Editing a nanobody against a bacterial cytidyltransferase-like protein

The target is a bacterial cytidyltransferase-like domain-containing protein: MSENILVVGVFDLFHVGHLTLLEKSKALGDKLFIIVNGDKMTGEYKRTPYINENDRKRLIEALDIVDEAVISNEFDIKPYIEQFNITKIVHGDDWELNSYMEQIRCTPEYLAAQGCEIVMLPYTQGISTSALIKQIKQS

The starting nanobody, numbered sequentially like the target, is: QVQLVESGGGLVQSGDSLRLSCTASGRTFSIAFMGWYRQAPGKRRELVADISRRGNANYADSVKGRFTISRDNTKDTVYLQMNSLKPEDTAVYYCNAMVRYETDHYWGKGTQVTVSS

Predicted starting complex, target first:
Amino acid sequence: MSENILVVGVFDLFHVGHLTLLEKSKALGDKLFIIVNGDKMTGEYKRTPYINENDRKRLIEALDIVDEAVISNEFDIKPYIEQFNITKIVHGDDWELNSYMEQIRCTPEYLAAQGCEIVMLPYTQGISTSALIKQIKQS
Amino acid sequence: QVQLVESGGGLVQSGDSLRLSCTASGRTFSIAFMGWYRQAPGKRRELVADISRRGNANYADSVKGRFTISRDNTKDTVYLQMNSLKPEDTAVYYCNAMVRYETDHYWGKGTQVTVSS
């Protein structure tokens, strides 16, 4: 059985921290799928990305380790879990697990029924888009 | 299964250097990443640096330019050269290994680094 890995994110101002997350995610399985959060969704709950969604998707797709990327403007990722037969959803452990499941509209019962688990990587904060923006504004 | 053994910690003065090493044993051919995390009292564990089998290194912003990670695949050993140490670098430093297809990471027991001002 193929281990199909999903990572969800904005990926604005793509940097080596993003790349390391994706490399570690790919190492957990056979195929790596990415949901790129769309401009509309991100602008509503966060801020409008500096790089538009199509360019962010194209940058992600250029990575050798990425098998497919899609743009989504929906918090509910269940359609993609089913479409791509996702077995692992990867996130940093800087979020509480139940809060993350609520954000993506998935219950433990749903994930179990799909043969899918959430994998929390050890905290990988070191480079962030916010920190980069702050550094640029101060130069 | 993988076991990790750290060495090289200690007490030093601000501005000094230390070199940590961590040797892996067991099924080491499956290790995709090795690295170092640190935890100060009352703080969450944070990444310091990691390195892929190919030698691609990633560093926390707080240590860039001062710390260098390297990996010797023939000895299954990872090194952390820590230069220009600051009191803020005081923490327990843990070796970490990420094995392909395994969700759980392997951790060493940790080695204390203390930097006095």

All structures and binding changes here are computed predictions, not measurements.

Q: The binder's Ala32 in CDR1 and Arg100 in CDR3 only graze the target's Ala27, with Arg100 also brushing Gly29. Would A32P/R100Q hurt the predicted grip?

A: Yes, severely, and the starting design remains the current lead. No reliable pose emerges. Such faint contacts do not explain the loss, though either edit might disturb a loop's shape.

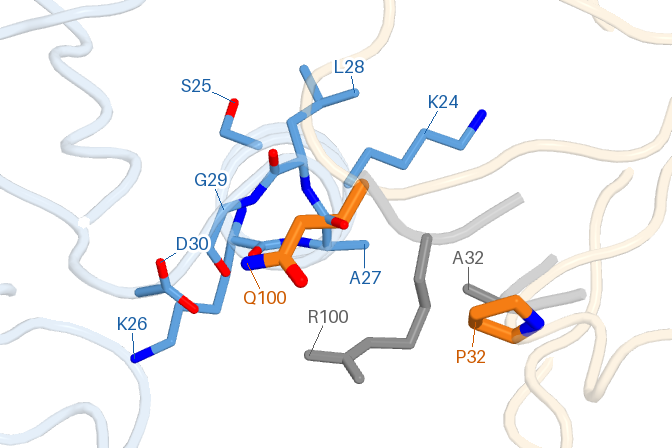
A32P/R100Q is overlaid on the earlier pose near the target's Ala27 and Gly29, with old side chains gray, new ones orange and target residues blue. Throughout, dashed lines are the polar contacts of just the one model drawn; the text counts only contacts that most of the models share.

Q: In CDR1, Phe29 makes no lasting contact, while Phe33 rests against the target's helical Glu23 and Lys24. Is F29S/F33W predicted to bind more tightly or more loosely?

A: More tightly, and it becomes the current lead. Ser29 stays clear, while Trp33 lies against the target's Thr20 and Lys24, perhaps covering the helix better with its larger ring. The binder's Asn58 trades packing for a hydrogen bond to Thr20, and its Arg44 loses its bonds to the target's Asp93.

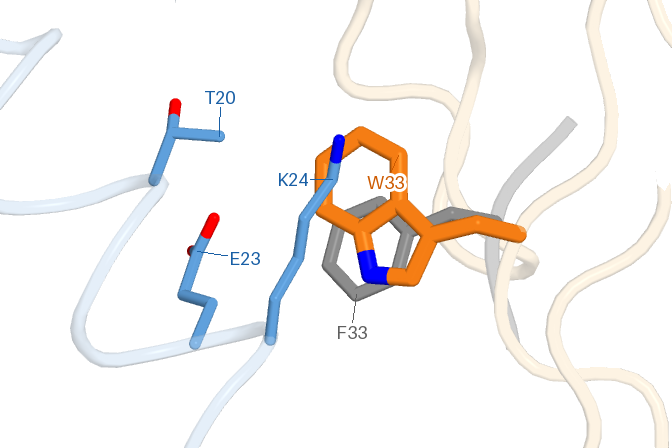
F33W is shown with the target's Thr20, Glu23 and Lys24.

Q: In CDR3, Tyr101 lies against the target's Glu3, Gly29 and Asp30, hydrogen-bonding to Asp30 and, backbone to backbone, to Ala27. Thr103 touches the target's Lys88 and Val119. Would Y101G/T103A disrupt modelled binding?

A: Yes, it weakens, so both edits are dropped. Gly101 keeps only the backbone bond, and Ala103 touches only Val119. The smaller residues probably leave too much surface uncovered.

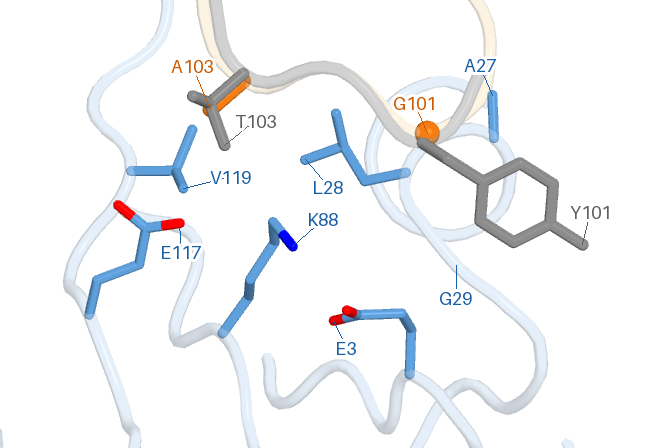
Y101G/T103A is shown with the target's Ala27, Gly29, Lys88 and Val119.

Q: Asp50 in CDR2 forms a salt bridge with the target's Lys24, and Tyr101 spans the target's Glu3, Ala27, Gly29 and Asp30. D50N/Y101A would impair predicted recognition. True?

A: True, and badly, so the current lead stands. The variant has no dependable pose. Since even glycine at 101 allowed one, losing Asp50's charge is a reasonable suspect, but the edits are not separated.

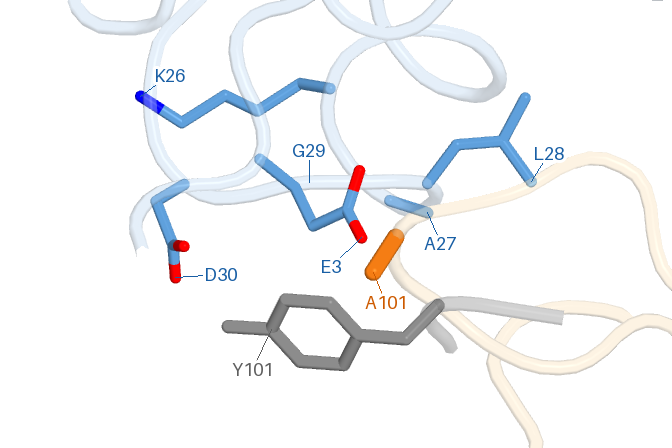
Y101A is overlaid on the earlier pose near the target's Glu3, Ala27 and Asp30.

Q: The binder's Trp33 sits against the target's Thr20 and Lys24. What is the expected outcome of W33F?

A: Binding is likely impaired, and tryptophan stays. Phe33 returns to Glu23 and Lys24 without reaching Thr20. This lone reversal suggests that the larger ring helps in this version of the binder.

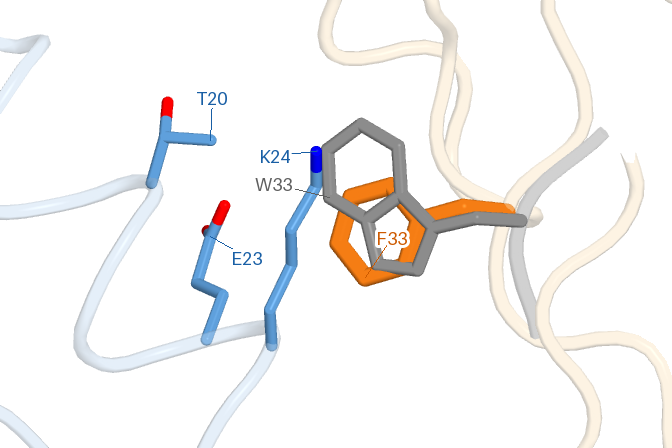
W33F is shown with the target's Thr20, Glu23 and Lys24.

Q: Arg54 in CDR2 has no consistent contact with the target. Does R54E reduce predicted affinity?

A: No, affinity seems steady, and the edit is not kept. Glu54 also stays clear, which probably explains why reversing the charge matters little. Elsewhere, the binder's Asn58 regains packing against the target's Thr20.

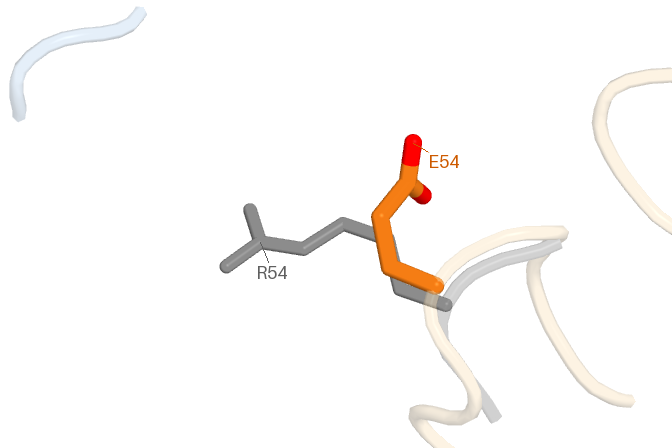
R54E is shown with no target residue close enough to draw.

Q: Asn56 in CDR2 skims the target's Glu23, while Tyr101 covers its Glu3, Gly29 and Asp30. Would N56K/Y101R hurt the modelled grip?

A: Yes, it weakens, leaving the current lead in place. Yet Lys56 forms a salt bridge with Glu23, and Arg101 forms one with Asp30 while keeping the backbone bond to the target's Ala27. Exposed charge pairs compete with water and may not repay the lost aromatic packing.

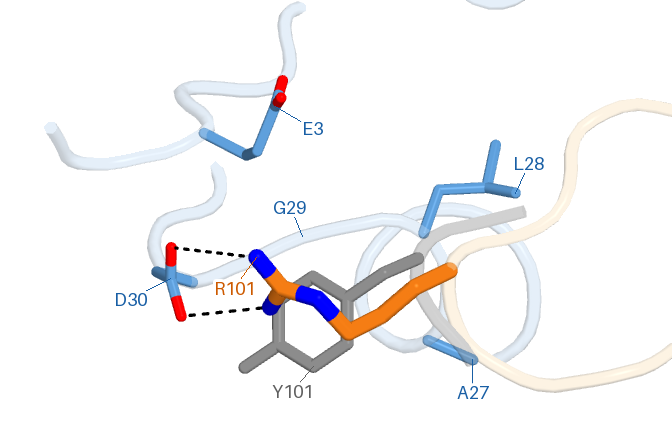
Y101R is shown with the target's Glu3, Ala27 and Asp30.

Q: Tyr101 hydrogen-bonds to the target's Ala27 and Asp30, and Thr103 rests on its Lys88 and Val119. Is Y101H/T103M predicted to bind more tightly or more loosely?

A: Much more loosely, and it is set aside. No convincing complex forms. Histidine lacks tyrosine's reach and methionine may crowd the target's strands, but either could be responsible.

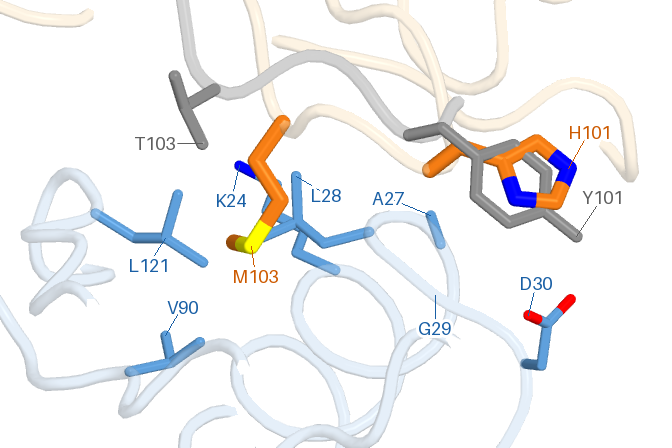
Y101H/T103M is overlaid on the earlier pose near the target's Ala27, Leu28, Asp30 and Leu121.

Q: The binder's Thr103 meets the target's strands at Lys88 and Val119. Would T103S disrupt predicted binding?

A: No, it enhances binding and becomes the current lead. Ser103 keeps the Val119 contact and hydrogen-bonds to the target's Glu117, while the backbone of the binder's Tyr101 gains a bond to Lys88. Removing a methyl group while keeping the hydroxyl may let CDR3 settle into place.

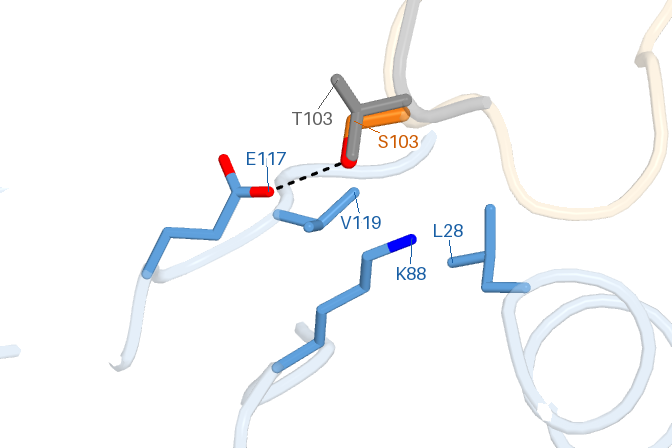
T103S is shown with the target's Lys88, Glu117 and Val119.

Q: In CDR2, Asn56 brushes the target's Glu23, and Asn58 both touches and hydrogen-bonds to its Thr20. N56A/N58D would impair modelled recognition. True?

A: True, by a wide margin, so neither edit is kept. Ala56 loses contact, Asp58 only grazes Thr20, and the binder's Trp33 also leaves Thr20. Aspartate lacks asparagine's hydrogen-bond donor and adds a charge, which may matter, though its effect is not isolated.

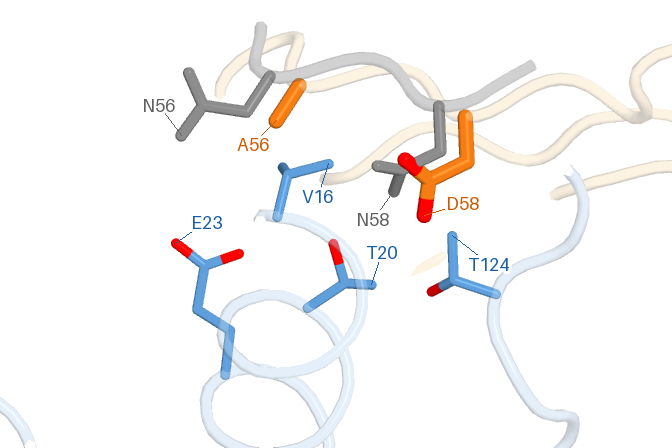
N56A/N58D is shown with the target's Thr20, Glu23 and Thr124.

Q: Met98 in CDR3 lies against the target's Lys24 and Leu28, and Tyr101 now touches its Glu3, Ala27 through Asp30, and Lys88. What is the expected outcome of M98F/Y101H?

A: Binding is likely much impaired, and the current lead holds. The pose becomes unreliable, as in the earlier pair containing Y101H. That casts suspicion on histidine, although a rigid ring may also fit poorly where flexible Met98 sits.

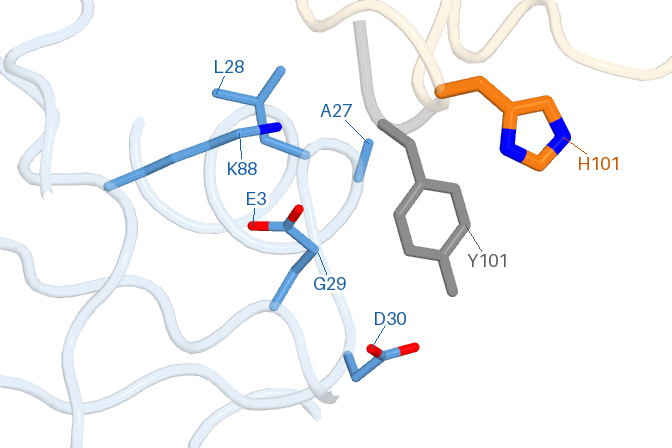
Y101H is overlaid on the earlier pose near the target's Ala27, Asp30 and Lys88.

Q: The binder's Asn58 nestles against the target's Thr20 and hydrogen-bonds to it. Does N58H reduce predicted affinity?

A: Yes, sharply, so asparagine stays. His58 loses Thr20 and only brushes the target's Thr124. Together with the aspartate variant, this suggests that the site suits a compact, neutral amide.

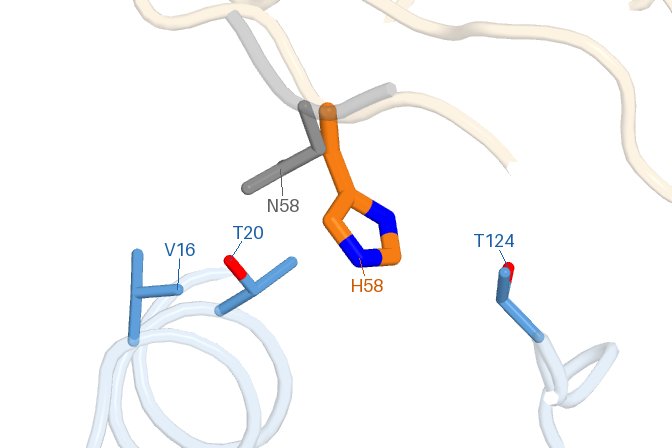
N58H is shown with the target's Val16, Thr20 and Thr124.

Q: Trp33 now covers the target's Thr20, Glu23 and Lys24, and His105 in CDR3 rests on its loop residue Pro122. Would W33F/H105T hurt the predicted grip?

A: No, it improves, and this becomes the current lead. Phe33 keeps Glu23 and Lys24, and Thr105 keeps Pro122. The binder's Asn58 moves its hydrogen bond from Thr20 to the target's Thr124 backbone, its Arg45 pairs with the target's Asp93, and its Asp61 gains a backbone bond to the target's Gly126.

Because W33F alone was unfavorable earlier, the smaller Thr105 may be allowing a better seating. However, H105T is never tried alone, and Ser103 has arrived in between.

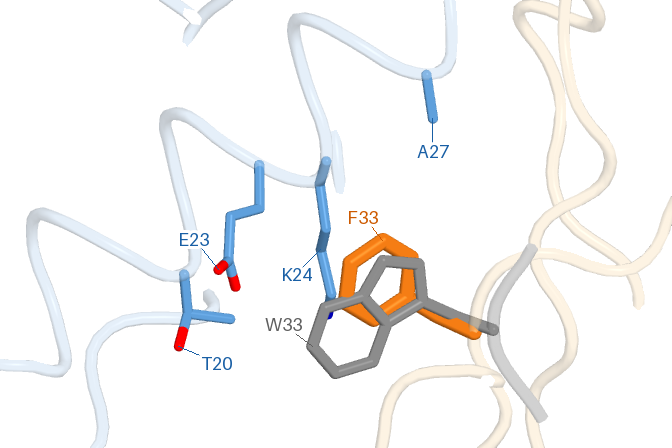
W33F is shown with the target's Thr20, Glu23, Lys24 and Ala27.

Q: The binder's Arg100 skims the target's Ala27, while Tyr101 fits against its Glu3, Ala27 through Asp30, and Lys88. Is R100W/Y101W predicted to bind more tightly or more loosely?

A: Far more loosely, and both edits are discarded. No trustworthy pose is found. Adjacent tryptophans may be too bulky, or losing either original side chain may be enough.

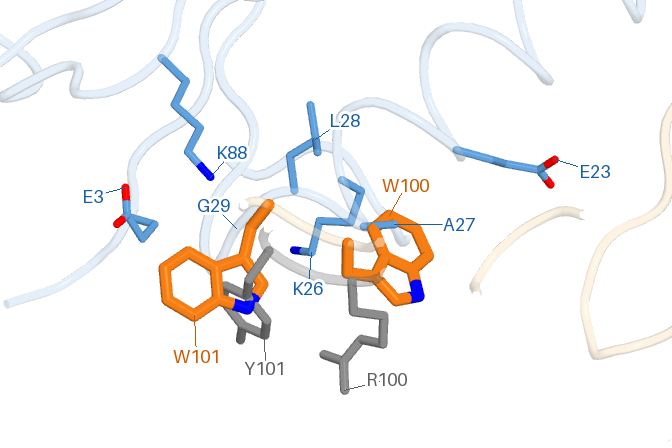
R100W/Y101W is overlaid on the earlier pose near the target's Glu3, Ala27 and Lys88.

Q: The binder's Arg100 has just that light touch on the target's Ala27. Would R100I alone disrupt modelled binding?

A: Yes, drastically, so arginine stays. Again the pose is uncertain, which the contacts do not explain. Every variant replacing Arg100 fares this way, so it may support the shape of CDR3.

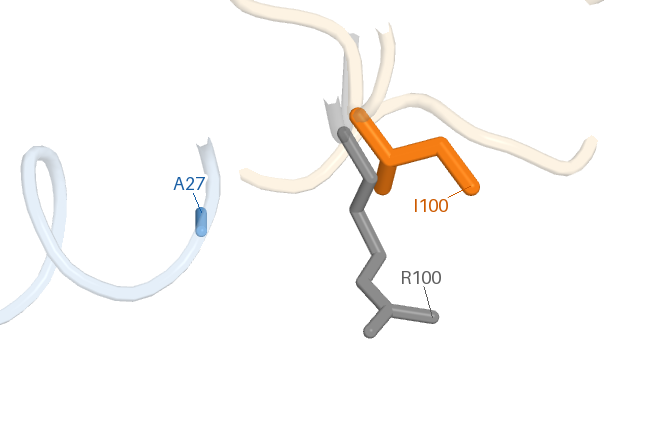
R100I is overlaid on the earlier pose near the target's Ala27.

Q: The binder's Ser103 hydrogen-bonds to the target's Glu117 and touches its Val119. S103R would impair predicted recognition. True?

A: True, and serine is retained. Arg103 forms a salt bridge with Glu117 and keeps Val119, but the binder's Tyr101 and Arg45 lose their bonds to the target's Lys88 and Asp93, respectively. The long side chain probably nudges the binder out of position.

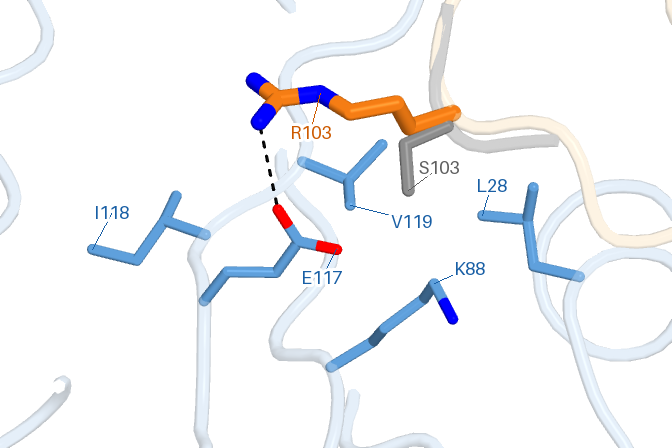
S103R is shown with the target's Lys88, Glu117 and Val119.

The best design carries F29S/T103S/H105T, with position 33 back to phenylalanine. It has a confident modelled interface and is predicted to bind far better than the start: QVQLVESGGGLVQSGDSLRLSCTASGRTSSIAFMGWYRQAPGKRRELVADISRRGNANYADSVKGRFTISRDNTKDTVYLQMNSLKPEDTAVYYCNAMVRYESDTYWGKGTQVTVSS

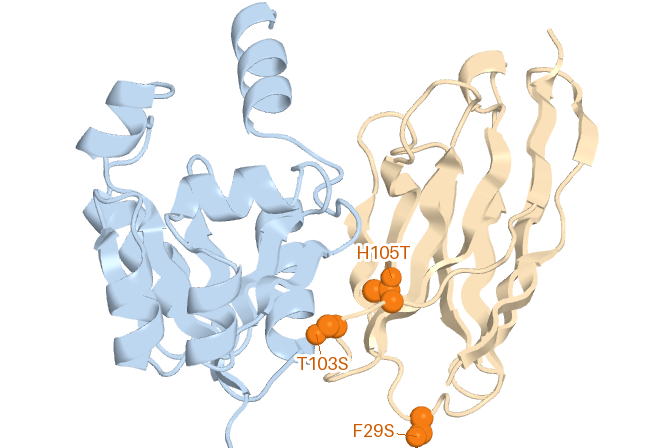
The final complex shows the target in pale blue, the binder in pale orange and side chains that differ from the start as orange spheres.

Along the target's helix, the predictions favor an aromatic residue at binder position 33, with the better ring depending on other edits. They also favor keeping Asp50 paired with the target's Lys24, Met98 against its Lys24 and Leu28, and Asn58 between its Thr20 and Thr124.

In CDR3, they favor Arg100 despite its faint contact, Tyr101 across the target's Ala27 to Asp30, and a small hydroxyl side chain at 103 beside its Glu117 and Val119. Thr105 joins the framework's Tyr37 and Trp107 around the target's Pro122, while the binder's Arg45 and Asp61 hold the target's Asp93 and Gly126.

The predictions discourage replacing Asn58 or Arg100 and lengthening residue 103. Every variant replacing Tyr101 also fares worse, though always with a second edit. Adding salt bridges at the expense of existing contacts does not pay off in these models, where a close fit appears to matter more.